# Fitting a nanobody to a charged loop surface of NovR

The site on the gammaproteobacterial decarboxylase NovR poses a mixed chemical problem. Its loops set acidic side chains beside an arginine, a proline and exposed backbone, next to a small nonpolar patch on a helix. A binder has to cover the nonpolar parts while replacing the water it strips from the polar ones.

All structures and rankings here came from computed predictions, not from measurements of binding. Numbering is sequential along each chain and follows no antibody scheme.

Target sequence: MSDTIQQDANNMAIGAGKFNIPMPPTFTDKFAQRQYEKQRLAAGFRAFALHQFDEGLAGHITLRDCIEPDTFWVNPLGIHFSMIKASDLVRIDHKGNIIDGAHAVNNAAFAIHSRVHMARPDVNAVAHAHTKYGRAFSALGELLKPISQDACMFYENHGLFETFTGVVAHKDEGDMIAQALGEHSAVILQNHGLITVGSSVDAAVANFILMDSCCQSQLLAQAAGPLTLIGHDTALKTKAANGSDLVTWGNFQPLYSMLHASDPSFLA

Starting nanobody: QLQLVESGGGLVQAGGSMRLSCAASGTSDPASMGWHRQAPGKQRELVARIASEIILLDDSVKGRFTISRDNTKNTVYLQMNSLKVEDTAVYYCAANERVGDRQKYWGQGTQVTVSS

A model of the two together, with the target as the first chain:
């Protein structure tokens, strides 16, 4: 346990050194870890359903397998996000082969998410959906601006992937998206939607919900008039304080608790 | 536990070339290796990284810098061509030891100075 982890906890909560606070579990049994992480992935889909990020077949969350890390868990084709259970998840490899599971999967999870996972070994989860506000904002061809404390999480921490470059056609879209993502936590897919990443499903989903909310806020603010922006140094400080791995994971925990209390069927 | 040692920095004339090396030592084969740089008064920024076969390269150095890796020696190289004064910075080697682990390891840094 490093001083960095204790500092992140102290930034998150008064009393972190004295009282119990939510902390990510640790595992000595990799099979227990796999089951836990699959259950969190299923909860991530329930969170997407709650936020109405569930239109058609377009949304995906992928989770790197903790035992075979060149393989990834993903949602089954044709099951609504509100109905997904851990047992419904499908494991695929980077070649598109189904390794474990009883359902088909959408090709986009292989074509895009696998390349992001391969380019970012520190990323264990990738989240994508065609949301109302993400689609609308992506049509502007702009980055999010630091208009709020929430938006500072993405300040110099997200990219823009442009879908047209004139006379140049690129066939390897997954690698181009990975380039636009860089080392950031998110990328806007122009005319398409949003991608967020994390070292956990909890973090990737928390980032996604926050980013969609930031898209909404900026669209509303721009429609009302000129923006007042948070300054560069303040934006960086805010990101550093609120954007740590522990804090980002922690941001999902109240939602997880509510989902669990309301319908724990995703654990099965 | 992973240790990184950079070499190859120094003074070079604008338009010139330079090659940086970074050797990793430890008990593991790093999941990624790469280079960041920090100019005076600026934040540390990504220059190039290689993980598996995938290279991430900052737009400001695309076409001028090339990253390569020798896995038998756990060594990463940054070939820097057509150097500009704005490339002047301390260059840091960086690595992630294991797939799925966020912990990043850093070298001591090596100064690159591009004179006009």
């Amino acid at each position: 346990m490093s001083d960095t982890i204790q500092q992140d906890a102290n930034n998150m909560a008064i009393g972190a050194g004295k009282f119990n606070i939510p902390m990510p579990p640790t595992f000595t049994d990799k099979f227990a870890q796999r089951q836990y992480e699959k259950q969190r992935l299923a909860a991530g889909f329930r969170a997407f359903a709650l936020h109405q990020f569930d239109e058609g077949l377009a949304g995906h969350i992928t989770l790197r397998d903790c035992i075979e890390p060149d393989t990834f868990w993903v949602n089954p084709l044709g099951i609504h996000f509100s109905m997904i259970k851990a047992s419904d998840l499908v494991r695929i490899d980077h070649k598109g082969n189904i390794i474990d599971g009883a359902h088909a999967v959408n090709n986009a999870a292989f074509a895009i998410h696998s390349r992001v996972h391969m380019a970012r070994p520190d990323v264990n989860a990738v989240a994508h959906a065609h949301t109302k506000y993400g689609r609308a904002f992506s049509a502007l061809g702009e980055l999010l601006k630091p208009i709020s404390q929430d938006a500072c999480m993405f300040y110099e921490n997200h990219g823009l992937f442009e879908t047209f470059t004139g006379v140049v056609a690129h066939k390897d879209e997954g690698d181009m998206i990975a380039q636009a993502l860089g080392e950031h936590s998110a990328v806007i897919l122009q005319n398409h939607g949003l991608i967020t990443v994390g070292s956990s499903v909890d973090a990737a989903v928390a980032n996604f919900i926050l980013m969609d909310s930031c898209c909404q806020s900026q669209l509303l603010a721009q429609a009302a008039g000129p923006l007042t922006l948070i300054g560069h140094d303040t934006a960086l400080k805010t990101k550093a304080a609120n954007g740590s791995d522990l804090v980002t994971w922690g941001n999902f925990q109240p939602l997880y608790s509510m989902l669990h209390a309301s319908d724990p069927s995703f654990l099965a | 536990q992973l240790q990184l040692v950079e070499s190859g920095g120094g003074l070079v004339q604008a338009g010139g070339s330079m090659r940086l090396s970074c050797a990793a030592s430890g008990t593991s084969d790093p999941a990624s290796m790469g280079w960041h740089r920090q100019a005076p008064g600026k934040q540390r920024e990504l220059v190039a990284r290689i993980a598996s076969e995938i290279i991430l390269l900052d737009d400001s150095v695309k076409g001028r810098f090339t990253i390569s890796r020798d896995n038998t020696k756990n060594t990463v190289y940054l070939q820097m061509n057509s150097l500009k004064v704005e490339d002047t910075a301390v260059y840091y080697c960086a690595a992630n030891e294991r797939v799925g682990d966020r912990q990043k390891y850093w070298g001591q840094g090596t100064q690159v100075t591009v004179s006009s």

In the starting model, all three of the nanobody's binding loops (CDRs) converged on target Pro121, with salt bridges to target Asp122, Glu183 and Asp245 alongside.

## Arg49Lys + Ile54Val

Arg49Lys + Ile54Val ranked lower than the starting design. In CDR2, Arg49 had formed salt bridges with target Asp122 and Glu183 and a hydrogen bond to the Ala119 backbone, while Ile54 lay against target Arg115, Met118 and Ala119. The mutant could not be placed reliably. Lysine keeps the charge but loses arginine's branched hydrogen-bonding head, and valine has less reach, so either could have mattered.

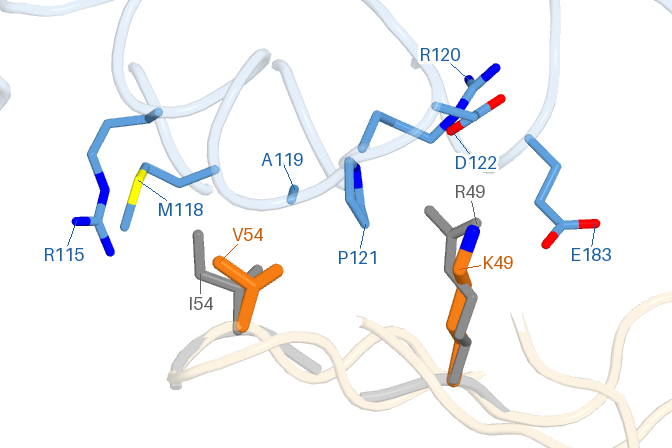
Arg49Lys + Ile54Val overlaid on the earlier pose near target Met118, Asp122 and Glu183, with old side chains gray, new ones orange and target residues blue. In every panel, a dashed line is a polar contact in that particular model; the text goes by what most predictions agree on, which may be fewer bonds.

## Ser32Thr + Arg102Tyr

Ser32Thr + Arg102Tyr scored far below the start. CDR1 Ser32 had rested on target Pro121, and CDR3 Arg102 had touched target Ser199 and paired with Asp245. Tyrosine cannot make that salt bridge, and threonine may crowd the proline, but no dependable pose emerged to check either idea.

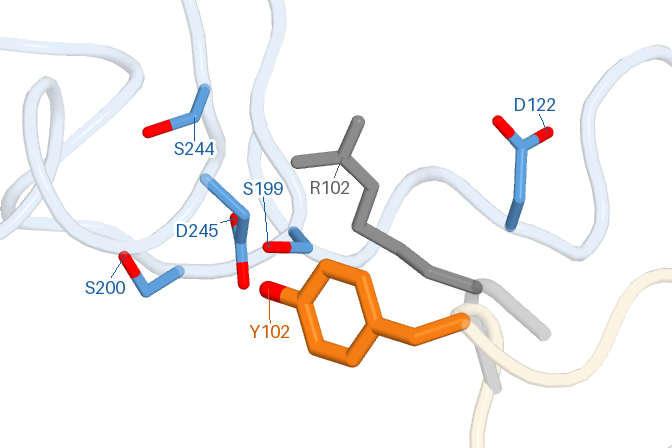
Arg102Tyr on the earlier pose, near target Ser199 and Asp245.

## Ser32Ile + Arg49Ser

With Ser32Ile + Arg49Ser, the nanobody ranked far lower than the start. Its placement was uncertain, but serine is too short, and lacks the charge, to replace Arg49 between target Asp122 and Glu183. Isoleucine also added bulk where serine had met target Pro121.

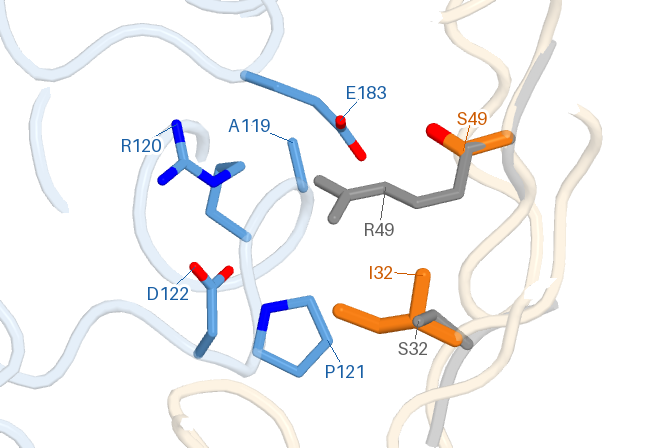
Ser32Ile + Arg49Ser on the earlier pose, near target Pro121, Asp122 and Glu183.

## Ile54Glu + Arg102Gln

The Ile54Glu + Arg102Gln mutant fell far below the start. It put a carboxylate where isoleucine had covered target Met118 and Ala119, and neutralized the partner of target Asp245. A more negative binder probably suits this acidic site poorly, although the model gave no firm geometry.

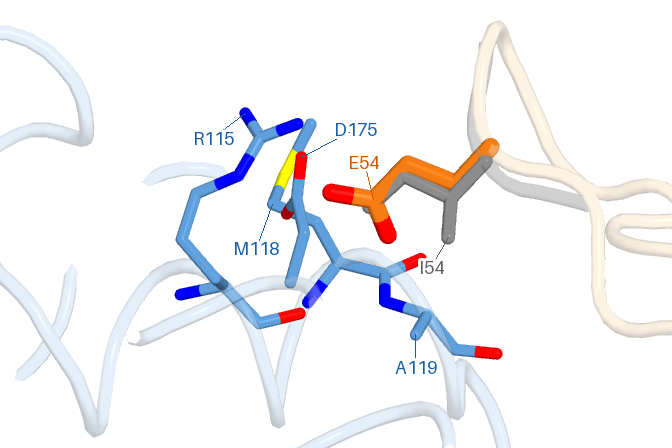
Ile54Glu on the earlier pose, near target Arg115, Met118 and Asp175.

## Ile54Val + Arg102Trp

Ile54Val + Arg102Trp ranked far lower than the start. Valine trimmed the side chain that had met the target helix, and tryptophan replaced the charge facing target Asp245 with a large, rigid ring system. No trustworthy complex resulted, and the two effects could not be separated.

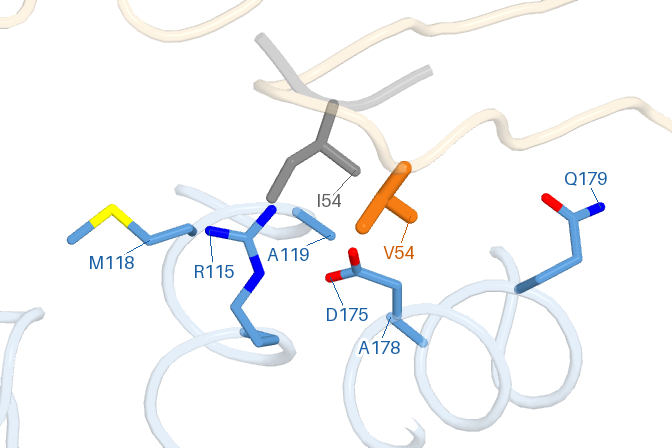
Ile54Val beside target Arg115, Met118 and Ala119.

## Arg49Lys + Ser52Ala

Arg49Lys + Ser52Ala scored far below the start. Binder Ser52 had only grazed target Met118, whereas Arg49 had engaged two carboxylates. Both lysine mutants so far lacked a settled pose, suggesting that charge alone was insufficient, though neither tested lysine by itself.

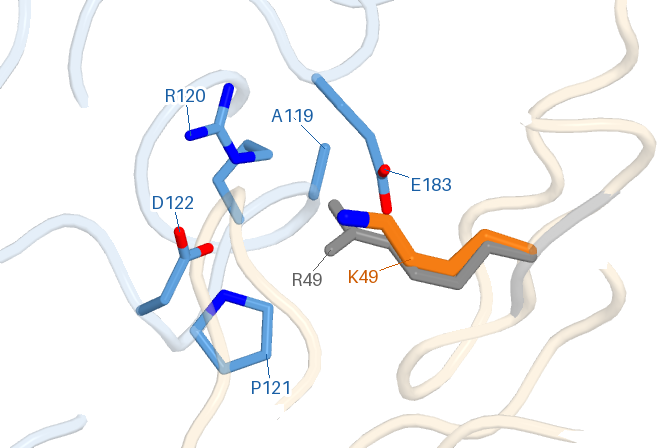
Arg49Lys on the earlier pose, near target Asp122 and Glu183.

## Ile55Asn + Gly100Gln

Combining Ile55Asn + Gly100Gln left the design far below the start. Binder Ile55 had scarcely reached target Gln179, but the Gly100 backbone had hydrogen-bonded to the target's Pro121 backbone and to Asn124. A side chain may obstruct so close an approach, although the predicted complex was too uncertain to show it.

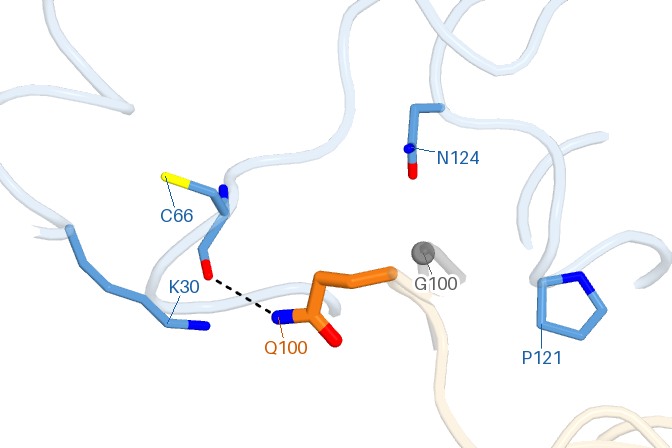
Gly100Gln with target Lys30, Cys66, Pro121 and Asn124.

## Leu56Ile + Arg102Trp

Leu56Ile + Arg102Trp ranked far lower than the start. Binder Leu56 had sat against target Gly182, where moving the branch point could spoil the fit. Tryptophan again removed the charge opposite target Asp245, and again no reliable pose was found.

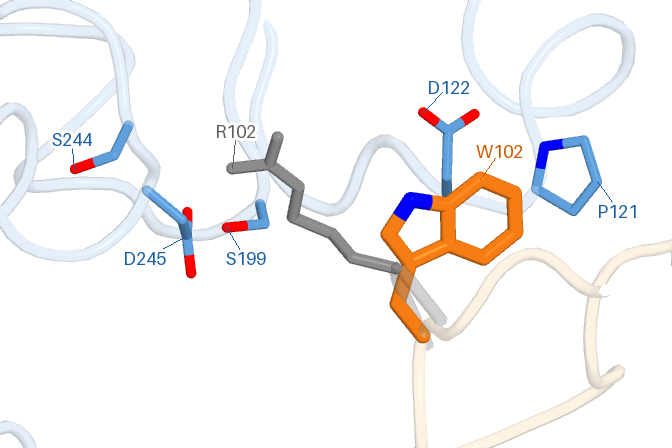
Arg102Trp on the earlier pose, near target Asp122, Ser199 and Asp245.

## Ser52Ile + Gly100Asn

Ser52Ile + Gly100Asn scored far below the start. Isoleucine enlarged a marginal contact residue facing target Met118, and asparagine replaced the glycine bonded to target Pro121 and Asn124. The binding mode was unresolved, but the result fitted a need for glycine's small size or backbone freedom.

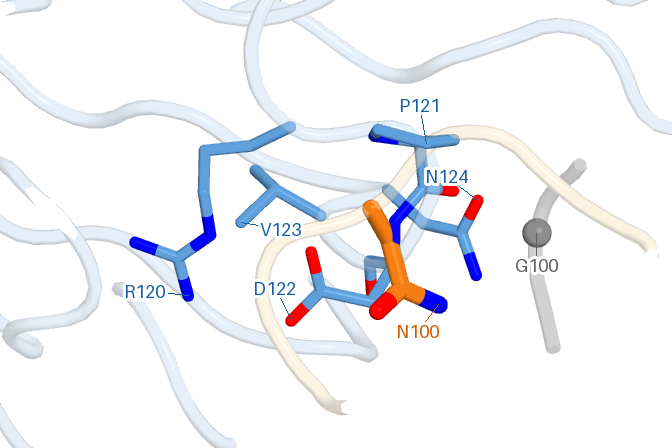
Gly100Asn on the earlier pose, near target Pro121 and Asn124.

## Ile55Thr + Val99Pro

Ile55Thr + Val99Pro ranked about level with the start and was not kept. Thr55 brushed target Gln179 as isoleucine had. Pro99 retained valine's contacts with target Arg64 and Pro69 but lost Pro121. Hydrogen bonds from binder His36 to target Glu183 and from binder Gly100 to target Asn124 also disappeared, so neither seemed essential here.

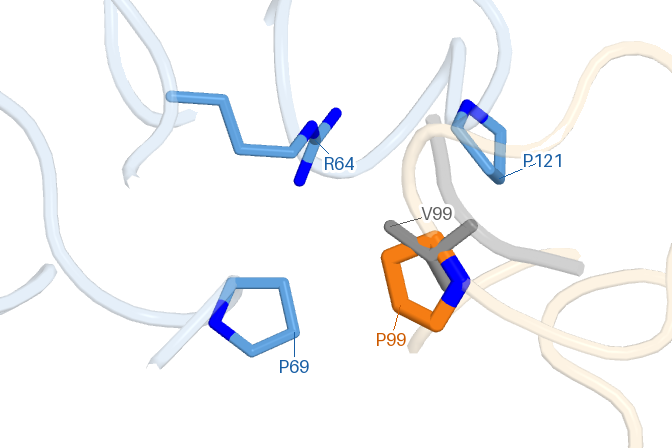
Val99Pro beside target Arg64, Pro69 and Pro121.

## Val99Glu

On its own, Val99Glu scored far below the start. Glutamate might have been expected to pair with target Arg64, yet no convincing pose formed. Since valine and proline were both accommodated, the surface around target Arg64 and Pro69 probably favors compact nonpolar contact over a carboxylate that is costly to desolvate.

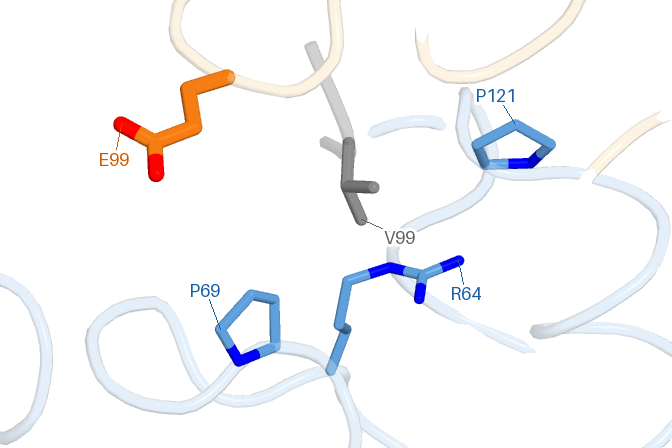
Val99Glu on the earlier pose, near target Arg64, Pro69 and Pro121.

## Ala31Trp

The single mutation Ala31Trp ranked far lower than the start. CDR1 Ala31 had touched target Pro121, and with tryptophan the nanobody had no well-defined placement. Aromatic rings often stack well on proline, but this indole was probably too large for the space.

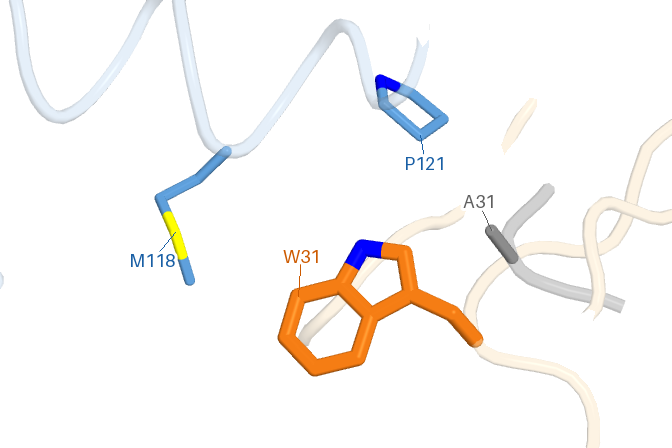
Ala31Trp with target Met118 and Pro121.

## Arg49Val + Arg102His

Arg49Val + Arg102His came in far below the start. Valine and a mostly neutral histidine replaced the arginines that had paired with target Asp122, Glu183 and Asp245. Losing those salt bridges is a plausible cause, though no secure model confirmed it.

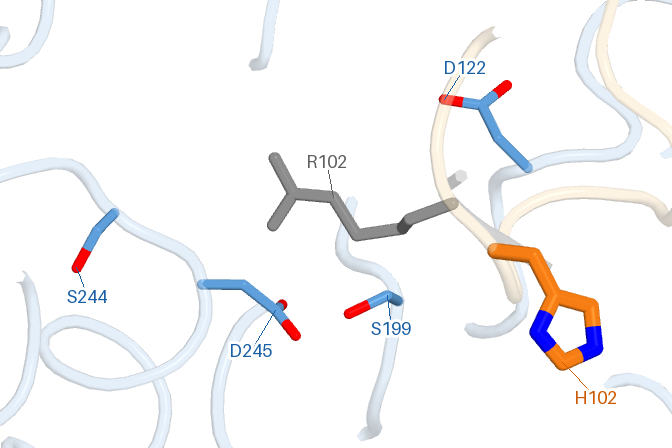
Arg102His on the earlier pose, near target Asp122 and Asp245.

## Ala31Leu + Arg102Phe

Ala31Leu + Arg102Phe scored above the start and became the best design so far. Leu31 kept the contact with target Pro121, offering more nonpolar surface than alanine. Phe102 gave up the salt bridge but spread across target Asp122, Val123, Gly198, Ser199 and Asp245, while binder Gly100 lost its bond to target Asn124.

Either mutation could have supplied the gain. A positive charge at binder position 102 was evidently dispensable here, so its loss need not explain the earlier mutants, each of which carried a second change.

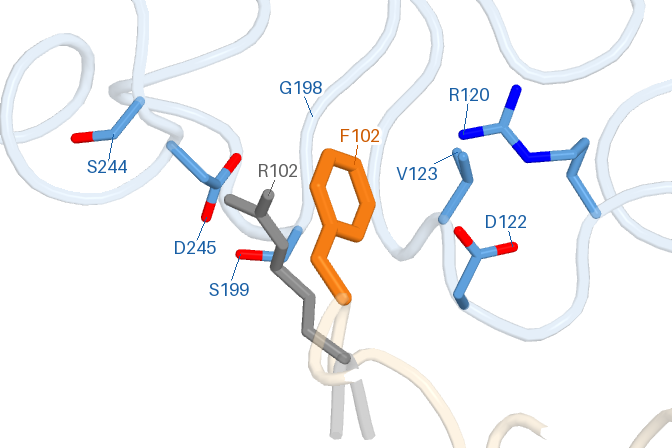
Arg102Phe among target Asp122, Val123, Gly198, Ser199 and Asp245.

## Ser52Asn

Added to that design, Ser52Asn ranked higher and was carried forward. Ser52 had made no consistent contact in this background, whereas Asn52 lay against target Met118 and hydrogen-bonded to its backbone. The longer amide apparently reached a partner that the hydroxyl could not.

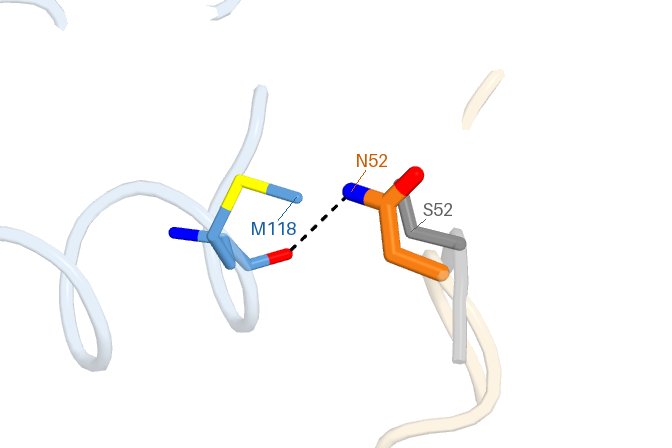
Ser52Asn beside target Met118.

## Arg49Lys + Gly100Arg

Arg49Lys + Gly100Arg scored far below the best design so far and was dropped. Binder Arg49 had still bridged target Asp122 and Glu183, and Gly100 had still bonded to the target's Pro121 backbone. The mutant could not be positioned with confidence, and disturbing either interaction might explain that.

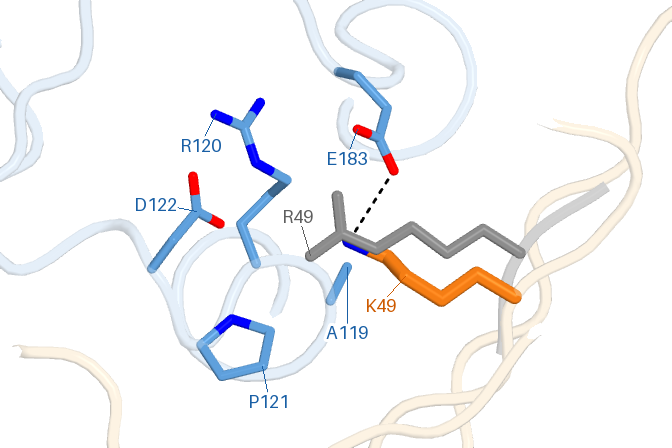
Arg49Lys with target Arg120, Asp122 and Glu183.

## Glu97Val + Phe102Arg

Glu97Val + Phe102Arg ranked higher than the best design so far, and both mutations were kept. Like phenylalanine, the restored Arg102 lay against target Asp122 and Val123. It gave up Gly198 and Ser199, but regained the Asp245 salt bridge and hydrogen-bonded to target Ser185 and the Glu183 backbone, despite the nearby positive charge of target Arg120.

Neither glutamate nor valine at binder position 97 made a steady target contact. Removing that acid may have helped through overall charge or loop shape, but its share is unknown.

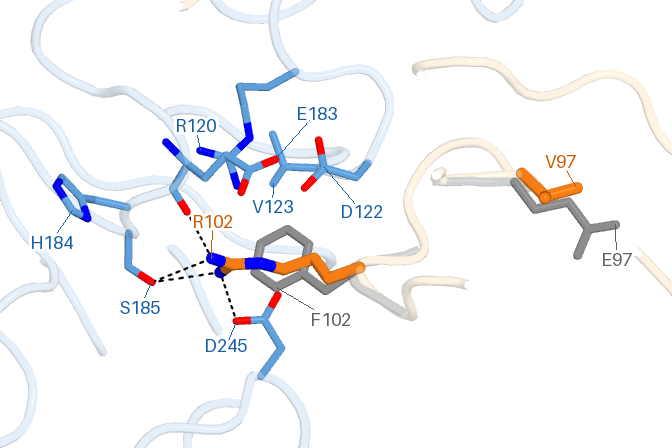
Glu97Val + Phe102Arg with target Asp122, Val123, Glu183, Ser185 and Asp245.

## Ala31Leu + Ser52Asn + Glu97Val

The best design overall carried Ala31Leu + Ser52Asn + Glu97Val. It ranked far above the start, with a confidently predicted interface.

Final sequence: QLQLVESGGGLVQAGGSMRLSCAASGTSDPLSMGWHRQAPGKQRELVARIANEIILLDDSVKGRFTISRDNTKNTVYLQMNSLKVEDTAVYYCAANVRVGDRQKYWGQGTQVTVSS

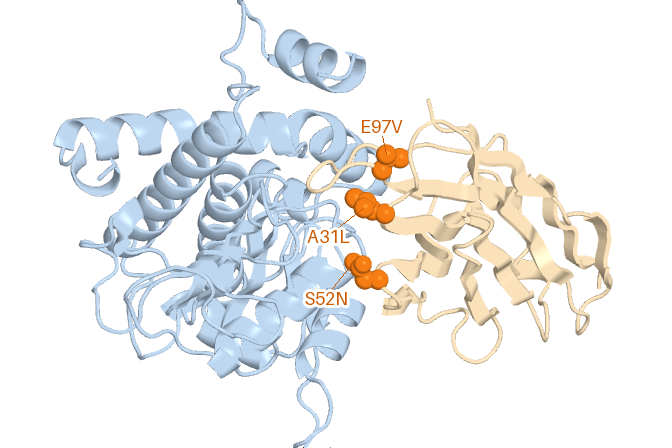
The final complex, with the target pale blue, the nanobody pale orange and side chains that differ from the start as orange spheres.

## What the target wants

The predictions favor a binder that closely follows the target's Pro121–Asp122 loop. In the final model, binder Leu31 and Ala51 covered the proline, while Gly100 and Asp101 bonded to the loop backbone. At target Met118, they favor asparagine at binder position 52, the only gain isolated by a single mutation, with nonpolar Ile54 beside it.

For the target's acids, the favored arrangement has binder Arg49 between Asp122 and Glu183, Lys104 at Glu183 and Arg102 at Asp245, although phenylalanine was also accommodated at 102. Binder position 99 suits a compact nonpolar residue, and the top design had valine in place of an acid at 97.

The clearest things to avoid are tryptophan at 31 and glutamate at 99. Every mutant replacing Ser32, Arg49, Ile54 or Gly100 also ranked lower, as did those with tyrosine, tryptophan, glutamine or histidine at 102, but these cautions rest on paired mutations.